Q: What is the target, and where is its site?

A: It is a HIT family protein from an Erysipelotrichia bacterium. The site combines a short helix near the N-terminus, several loops and histidine-bearing strands. Every structure and outcome here is a computed prediction, with no assay behind it.

Q: What are the sequences?

A: The target is: MCVFCSIIKGDIPTNLVYEDDVVIAILDISQATKGHTLVIPKKHYVNIYDVEEETLKHMIAVCKKMAILLTDRLNADGCNIVSNNNEAAGQAVGHIHFHVIPRYVGDDYYIRGQVHDYDLKEILAKITK

The starting 63-residue minibinder is: QYVYIDSPSLALWLAQLFLYSPDEEKKEEIFEEIKEMFEEDPGLYEALKDNPLVQEVLEEYEQ

The two are predicted to dock like this:
Amino acid sequence: MCVFCSIIKGDIPTNLVYEDDVVIAILDISQATKGHTLVIPKKHYVNIYDVEEETLKHMIAVCKKMAILLTDRLNADGCNIVSNNNEAAGQAVGHIHFHVIPRYVGDDYYIRGQVHDYDLKEILAKITK
Amino acid sequence: QYVYIDSPSLALWLAQLFLYSPDEEKKEEIFEEIKEMFEEDPGLYEALKDNPLVQEVLEEYEQ
């Protein structure tokens, strides 16, 4: 069962921000920040690894539209665009979606990684072989 | 305590699906998924336990 497919079919109510033939943009129900929005393709792809390239390009273009709209209408101070791919990155819904997250100075949304002392030459060699 | 951004949304949308579903078998299946999410991530439960949708699901299941 896919909750986003159910939403696209109209099985539960949503707060629609934008729609075209390829994607919808809806308010995320949790509202990590005020205006937190999802951009979701109507076709079911799991994540970035299986989505068609043209759909992916369109999704990011809509993310740009949403970021501008949300910033202008909600007076946001910044915006994060986030894609979580696979469980290790926190993907909980197996239908690709981009988070568009308005940011406000002093908000309580937290994105922070740790700093590590990895060997960059070793990593680069493995990637570029 | 940090909660991944996807998990609160999934839990809340599952709560909506539970409440809107006319099928008791589907309701049971959805509830078990919500329960598993909370058992695997106690921080998620702490973040959502007072949410009206979550409270309504828990109340309906207990009856």

Q: What does p.Asp6Asn, in the binder's first helix, do in round one?

A: It is predicted to diminish binding. Asp6 hydrogen-bonds to target His97, His99 and the backbone of Ala92 and Val93, whereas the Asn variant has no reliable pose. Asparagine is similar in size but neutral, so the carboxylate probably matters.

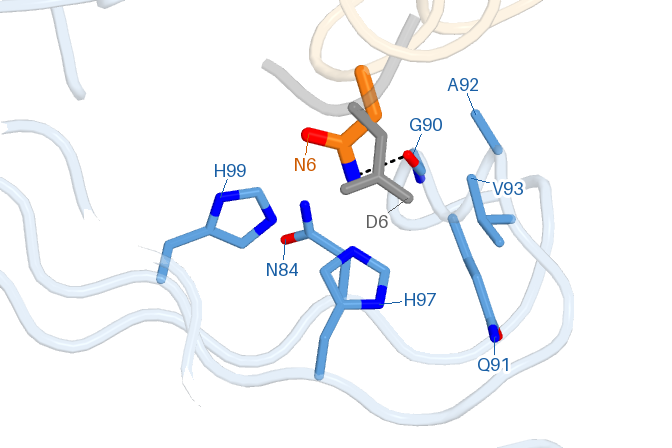
p.Asp6Asn near target His97 and His99, with the old side chain gray, the new one orange and target residues blue. The close-ups each come from a single predicted structure, whose polar contacts are dashed; the discussion ignores those that don't recur across predictions.

Q: What about p.Pro8Arg with p.Ser9Ile, in the same helix?

A: The pair scores below the starting design. Pro8 only grazes target Ser30, while Ser9 hydrogen-bonds to target Asp28 and Ser30. The variant cannot be placed confidently. Losing the hydroxyl may be responsible, but the mutations are not separated.

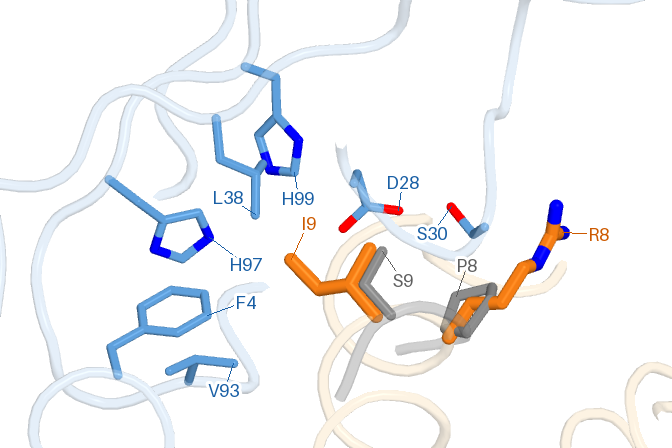
p.Ser9Ile and p.Pro8Arg near target Asp28 and Ser30.

Q: And p.Tyr2Trp, p.Asp6Leu and p.Pro8Arg?

A: They are computed to be unfavorable, again with an uncertain pose. Tyr2, in the binder's opening loop, has no stable contact to lose. Leucine cannot make Asp6's hydrogen bonds, which is a plausible cause.

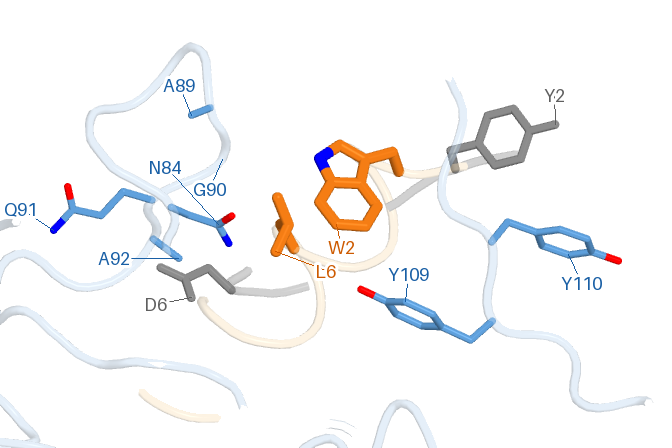
p.Asp6Leu and p.Tyr2Trp near target Gln91, Ala92 and Tyr109.

Q: How do p.Tyr2Arg, p.Ser9Gln and p.Ile30Phe fare?

A: The combination is predicted to be deleterious, and no dependable pose emerges. Glutamine may be too long to replace Ser9 beside target Asp28. However, Ile30, which rests on target Met1 from the second helix, also grows, so the blame is unclear.

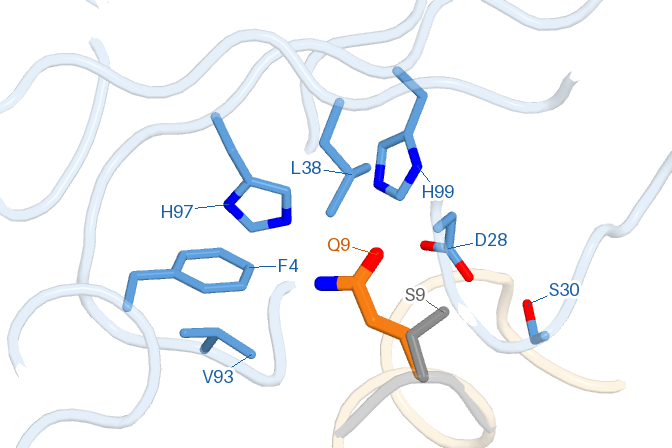
p.Ser9Gln near target Asp28 and Ser30.

Q: What happens with p.Gln16Leu, in the first helix?

A: It is predicted to boost binding and becomes the current lead. Gln16 packs against target Ile29, and leucine reaches both Ile29 and Ile12. A nonpolar side chain probably suits these isoleucines better than an amide does.

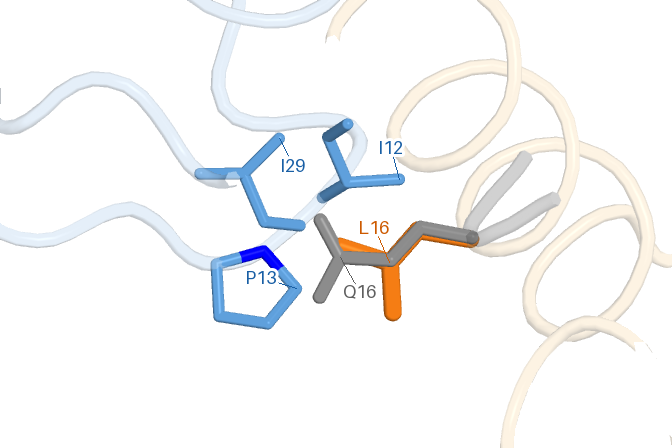
p.Gln16Leu near target Ile12, Pro13 and Ile29.

Q: What about p.Tyr4Ser, in the opening loop, with p.Pro8Leu?

A: The pair scores above the current lead and replaces it. Tyr4 has no steady contact in the previous lead, while serine hydrogen-bonds to the backbone of target Gly90. Leu8 makes no lasting contact, though removing proline could steady the helix. Binder Asp6 gains a bond to target Asn84 and loses the one to Val93, and binder Ser9 loses its bond to Ser30. Neither mutation can take sole credit.

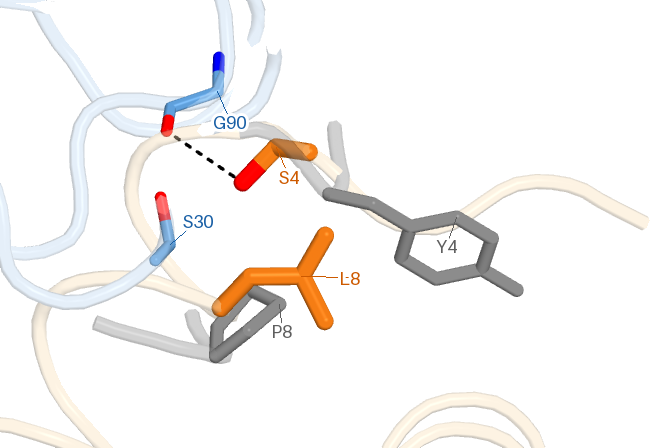
p.Tyr4Ser and p.Pro8Leu near target Gly90 and Ser30.

Q: And p.Ser4Thr with p.Leu10Glu?

A: These are computed to be strongly unfavorable. Threonine loses the bond to target Gly90. In the first helix, Leu10 lies against target Val3, Ala92 and Val93, and glutamate keeps only Ala92 and Val93. Placing a charge against these nonpolar residues is probably costly, though either mutation could account for the drop.

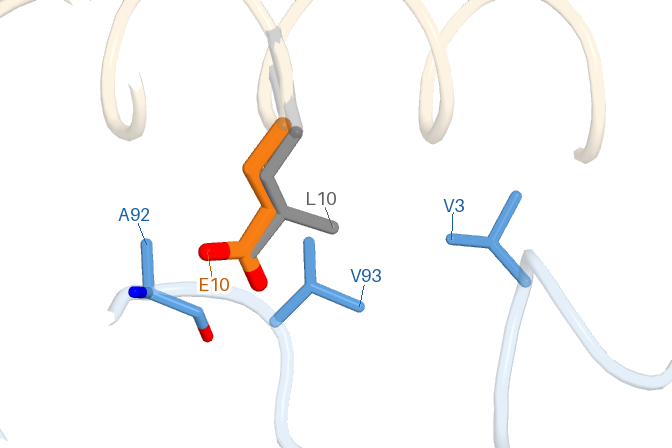
p.Leu10Glu near target Val3, Ala92 and Val93.

Q: What comes of p.Tyr2Glu, p.Leu10Met and p.Tyr20Ile?

A: They are predicted to diminish binding. Glu2 turns Tyr2's packing against target Arg112 into a salt bridge, but Met10 retains only target Val93. Further along the first helix, Ile20 keeps target Pro13 and gives up Ile12. Binder Trp13 also loses a hydrogen bond to target Asp28. These losses may outweigh the new charge pair.

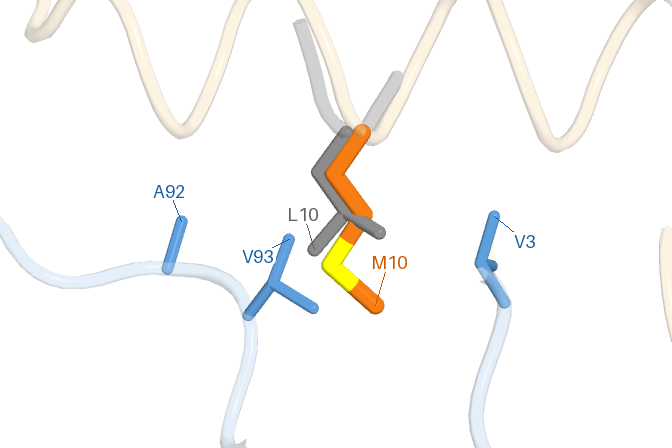
p.Leu10Met near target Val3, Ala92 and Val93.

Q: How does p.Leu10Ala with p.Glu56Lys compare?

A: The pair is predicted to be beneficial and is carried forward. Alanine touches only target Ala92, but binder Trp13 now reaches target Val3 and Phe4, and binder Leu17 reaches Val3. The smaller residue may let its neighbours settle closer. Position 56, in the fourth helix, has no stable contact before or after, although its charge reversal could contribute.

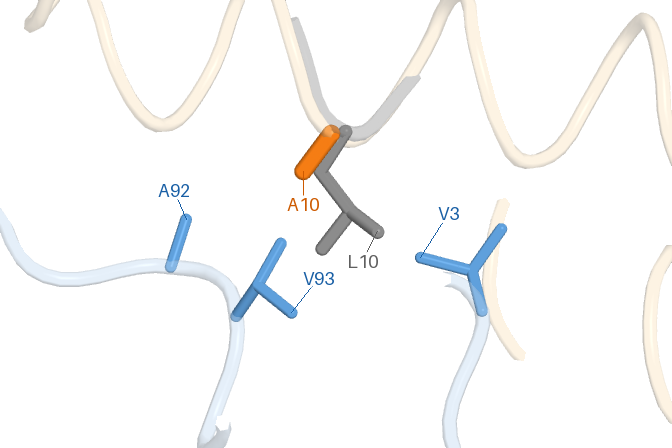
p.Leu10Ala near target Val3, Ala92 and Val93.

Q: What about p.Ile5Thr, p.Leu17Tyr and p.Glu33Val?

A: This variant scores below the current lead. In the first helix, Ile5 nestles among target Ala32, His36, His99, Ile101 and Tyr109, a pocket that threonine only brushes. Tyr17 keeps leucine's contacts, reaches target Met1 and hydrogen-bonds to target Ser6. Val33, in the second helix, also packs against Met1. Underfilling the pocket may cost more than these gains supply.

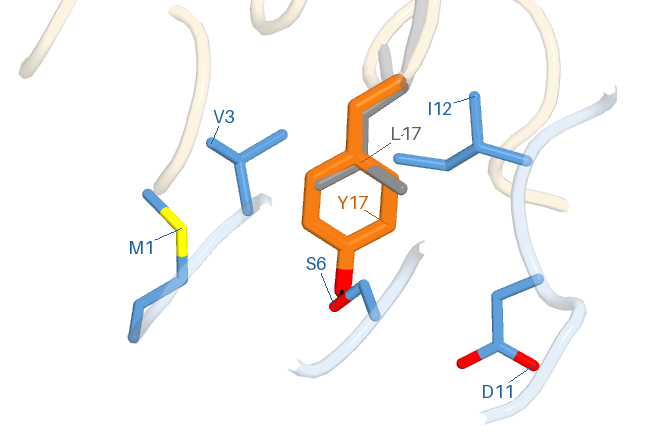
p.Leu17Tyr near target Met1, Val3, Ser6 and Ile12.

Q: And p.Ser9Lys alone?

A: It is computed to be highly unfavorable. Ser9 hydrogen-bonds to target Asp28, and the lysine variant has no credible pose. Although lysine could in principle pair with aspartate, this result, like those with isoleucine and glutamine, suggests there is room only for something small.

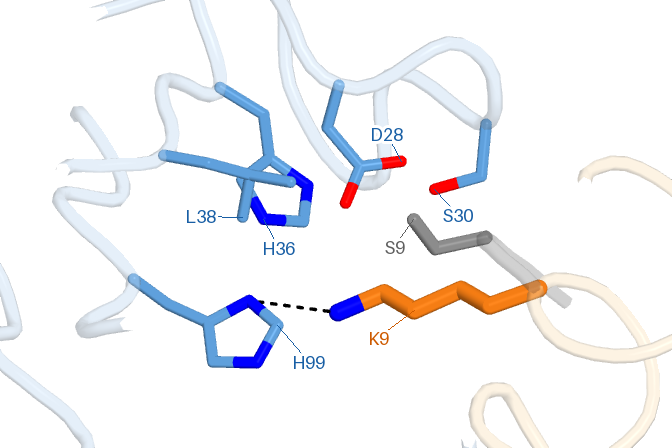
p.Ser9Lys near target Asp28, His36 and His99.

Q: What do p.Asp6Ser, p.Leu16Ile and p.Glu33Leu do?

A: Together they score far below the current lead. The new serine keeps the bond to target Asn84 but loses those to His97, His99 and the Ala92 backbone. Ile16 loses target Ile29, and Leu33 makes no steady contact. Binder Glu40 also ends up near the like-charged target Glu87. The broken network at binder position 6 is the likeliest cause.

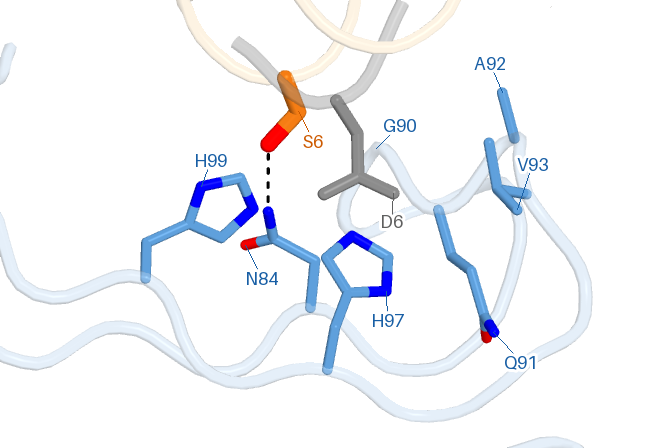
p.Asp6Ser near target Asn84, Ala92, His97 and His99.

Q: What about p.Leu17Phe, p.Tyr20Val and p.Asn51His?

A: The set is computed to be favorable and becomes the current lead. Phe17 trades target Val3 for Met1 while keeping Ser6 and Ile12. Val20 retains only target Pro13, which binder Leu16 now touches too. Position 51, in a loop, has no steady contact either way. The ring may cover this largely nonpolar patch better, but binder Trp13 loses target Val3 and Phe4, so the contacts only partly explain the gain.

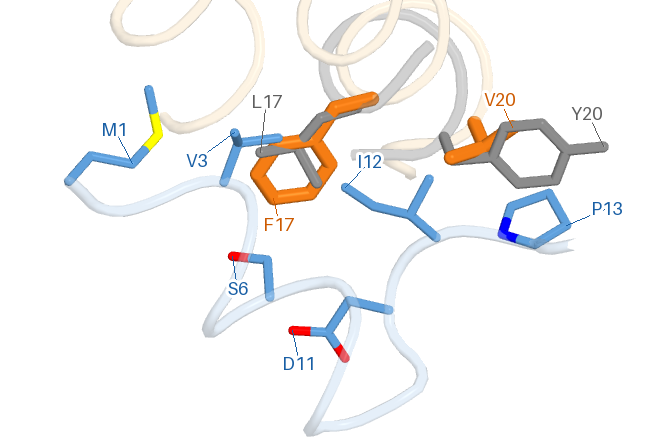
p.Leu17Phe and p.Tyr20Val near target Met1, Ser6, Ile12 and Pro13.

Q: And p.Leu14Met, in the first helix?

A: It is predicted to be neutral, so the current lead stays. Both side chains lie against target Val3, as suits their similar size and character. A new hydrogen bond from binder Glu33 to the backbone of target Met1 brings no evident advantage.

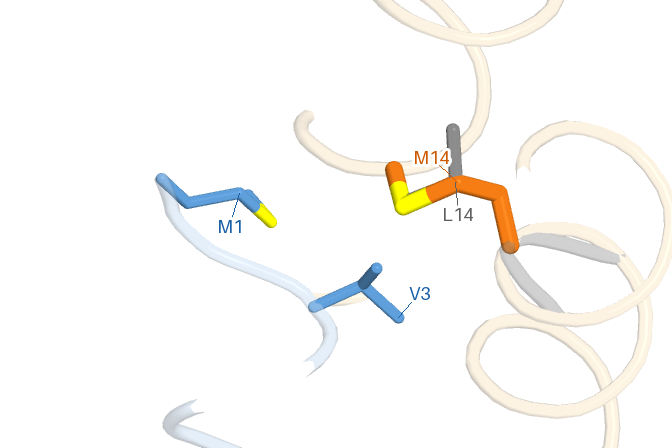
p.Leu14Met near target Met1 and Val3.

Q: How do p.Asp6Glu, p.Ala10Gly and p.Ile30Ala fare?

A: They are predicted to diminish binding sharply. Glu6 preserves aspartate's hydrogen bonds, yet binder Ser4 loses target Gly90 and binder Ile5 loses target His99, perhaps because the longer side chain shifts them. Gly10, like alanine, only skims target Ala92 and Val93, and may loosen the helix. Ala30 hardly reaches target Met1.

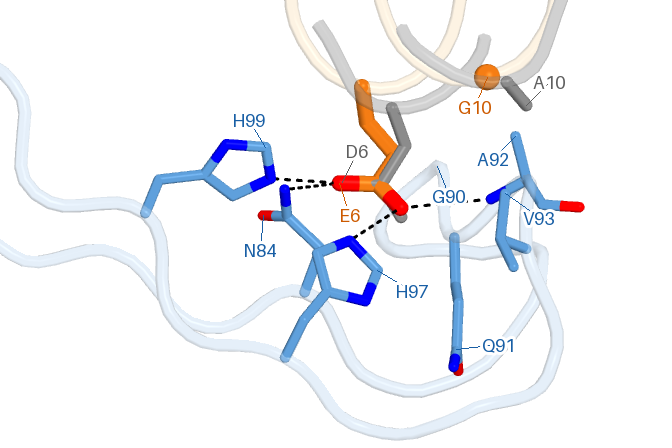
p.Asp6Glu and p.Ala10Gly near target Ala92, Val93, His97 and His99.

Q: What does p.Ile30Trp do alone?

A: It is predicted to be strongly deleterious. Tryptophan still meets target Met1, but the first helix's contacts rearrange: binder Leu12, Leu16 and Phe17 lose target Ile29, Pro13 and Met1 respectively, despite new contacts with target Val3 and Ile7. The bulky ring probably disturbs how that helix sits.

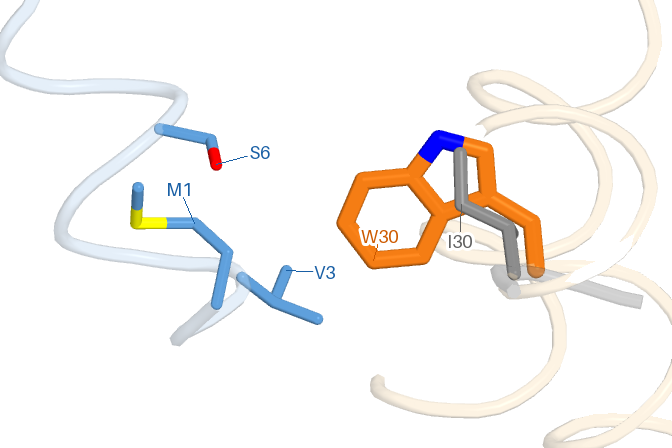
p.Ile30Trp near target Met1, Val3 and Ser6.

Q: And p.Ser4Asn with p.Asp6Glu?

A: The pair scores far below the current lead. Asn4 keeps the bond to target Gly90, and Glu6 keeps aspartate's bonding partners. However, binder Ile5 loses target His99 and Tyr109. Both Glu6 variants weaken Ile5's packing, which suggests that length matters as well as charge, though neither isolates the glutamate.

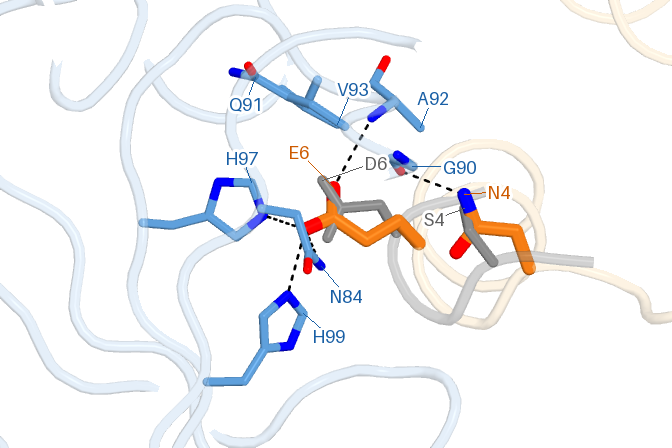
p.Asp6Glu and p.Ser4Asn near target Asn84, Gly90, His97 and His99.

Q: What about p.Leu14Glu with p.Glu33Arg?

A: The pair is computed to be roughly neutral and is not kept. Glu14 still lies against target Val3. Arg33 gives up target Met1, as do binder Phe17 and Ile30. This edge of the interface seems tolerant of charge changes.

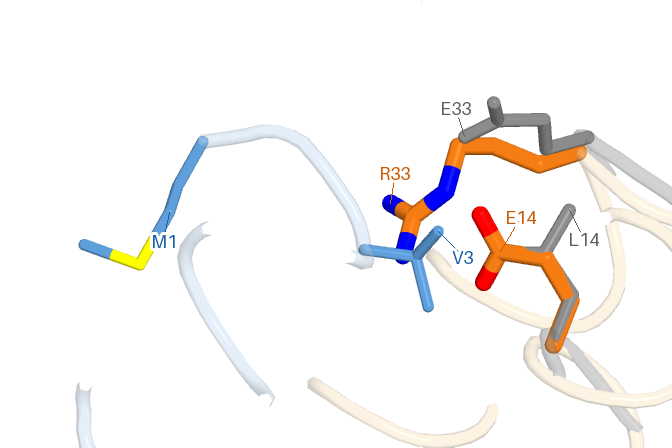
p.Leu14Glu and p.Glu33Arg near target Met1 and Val3.

Q: Which design is best overall?

A: The one from round thirteen, which scores far above the start and has a confidently predicted interface. It carries p.Tyr4Ser, p.Pro8Leu, p.Leu10Ala, p.Gln16Leu, p.Leu17Phe, p.Tyr20Val, p.Asn51His and p.Glu56Lys.

Its sequence is: QYVSIDSLSAALWLALFFLVSPDEEKKEEIFEEIKEMFEEDPGLYEALKDHPLVQKVLEEYEQ

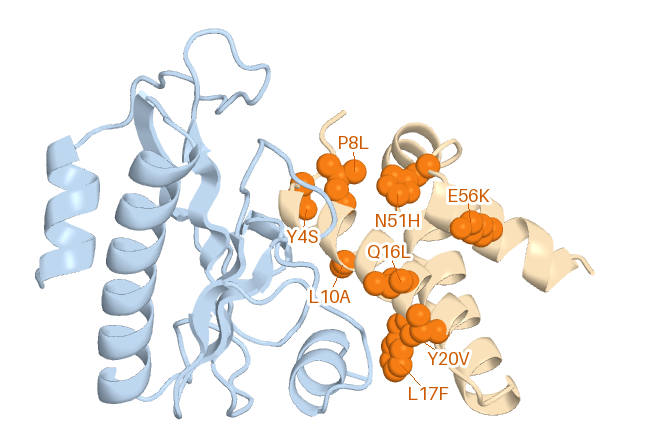
The final complex, with the target pale blue, the binder pale orange and side chains that differ from the start as orange spheres.

Q: What does this target want from a binder?

A: The predictions favor a first helix with short polar anchors. Binder Asp6 bonds to target Asn84, His97, His99 and the Ala92 backbone, and binder Ser9 to target Asp28. Just before the helix, Ser4 reaches the backbone of target Gly90.

Around these, they favor fitted nonpolar side chains: binder Ile5 in the pocket by target Ile101 and Tyr109, and binder Leu16 across target Ile12 and Ile29. Binder Trp13, never varied, spans target Ile7, Ile26 and Ile29 and bonds to Asp28. Binder Ala10, Phe17 and Val20 fit too, though each arrives with other mutations. Positions 14 and 33 appear more forgiving.

On the binder, the predictions argue against replacing Asp6, enlarging Ser9 or putting tryptophan in place of Ile30. With less certainty, they also disfavor a smaller polar residue at position 5 and a negative charge at position 10.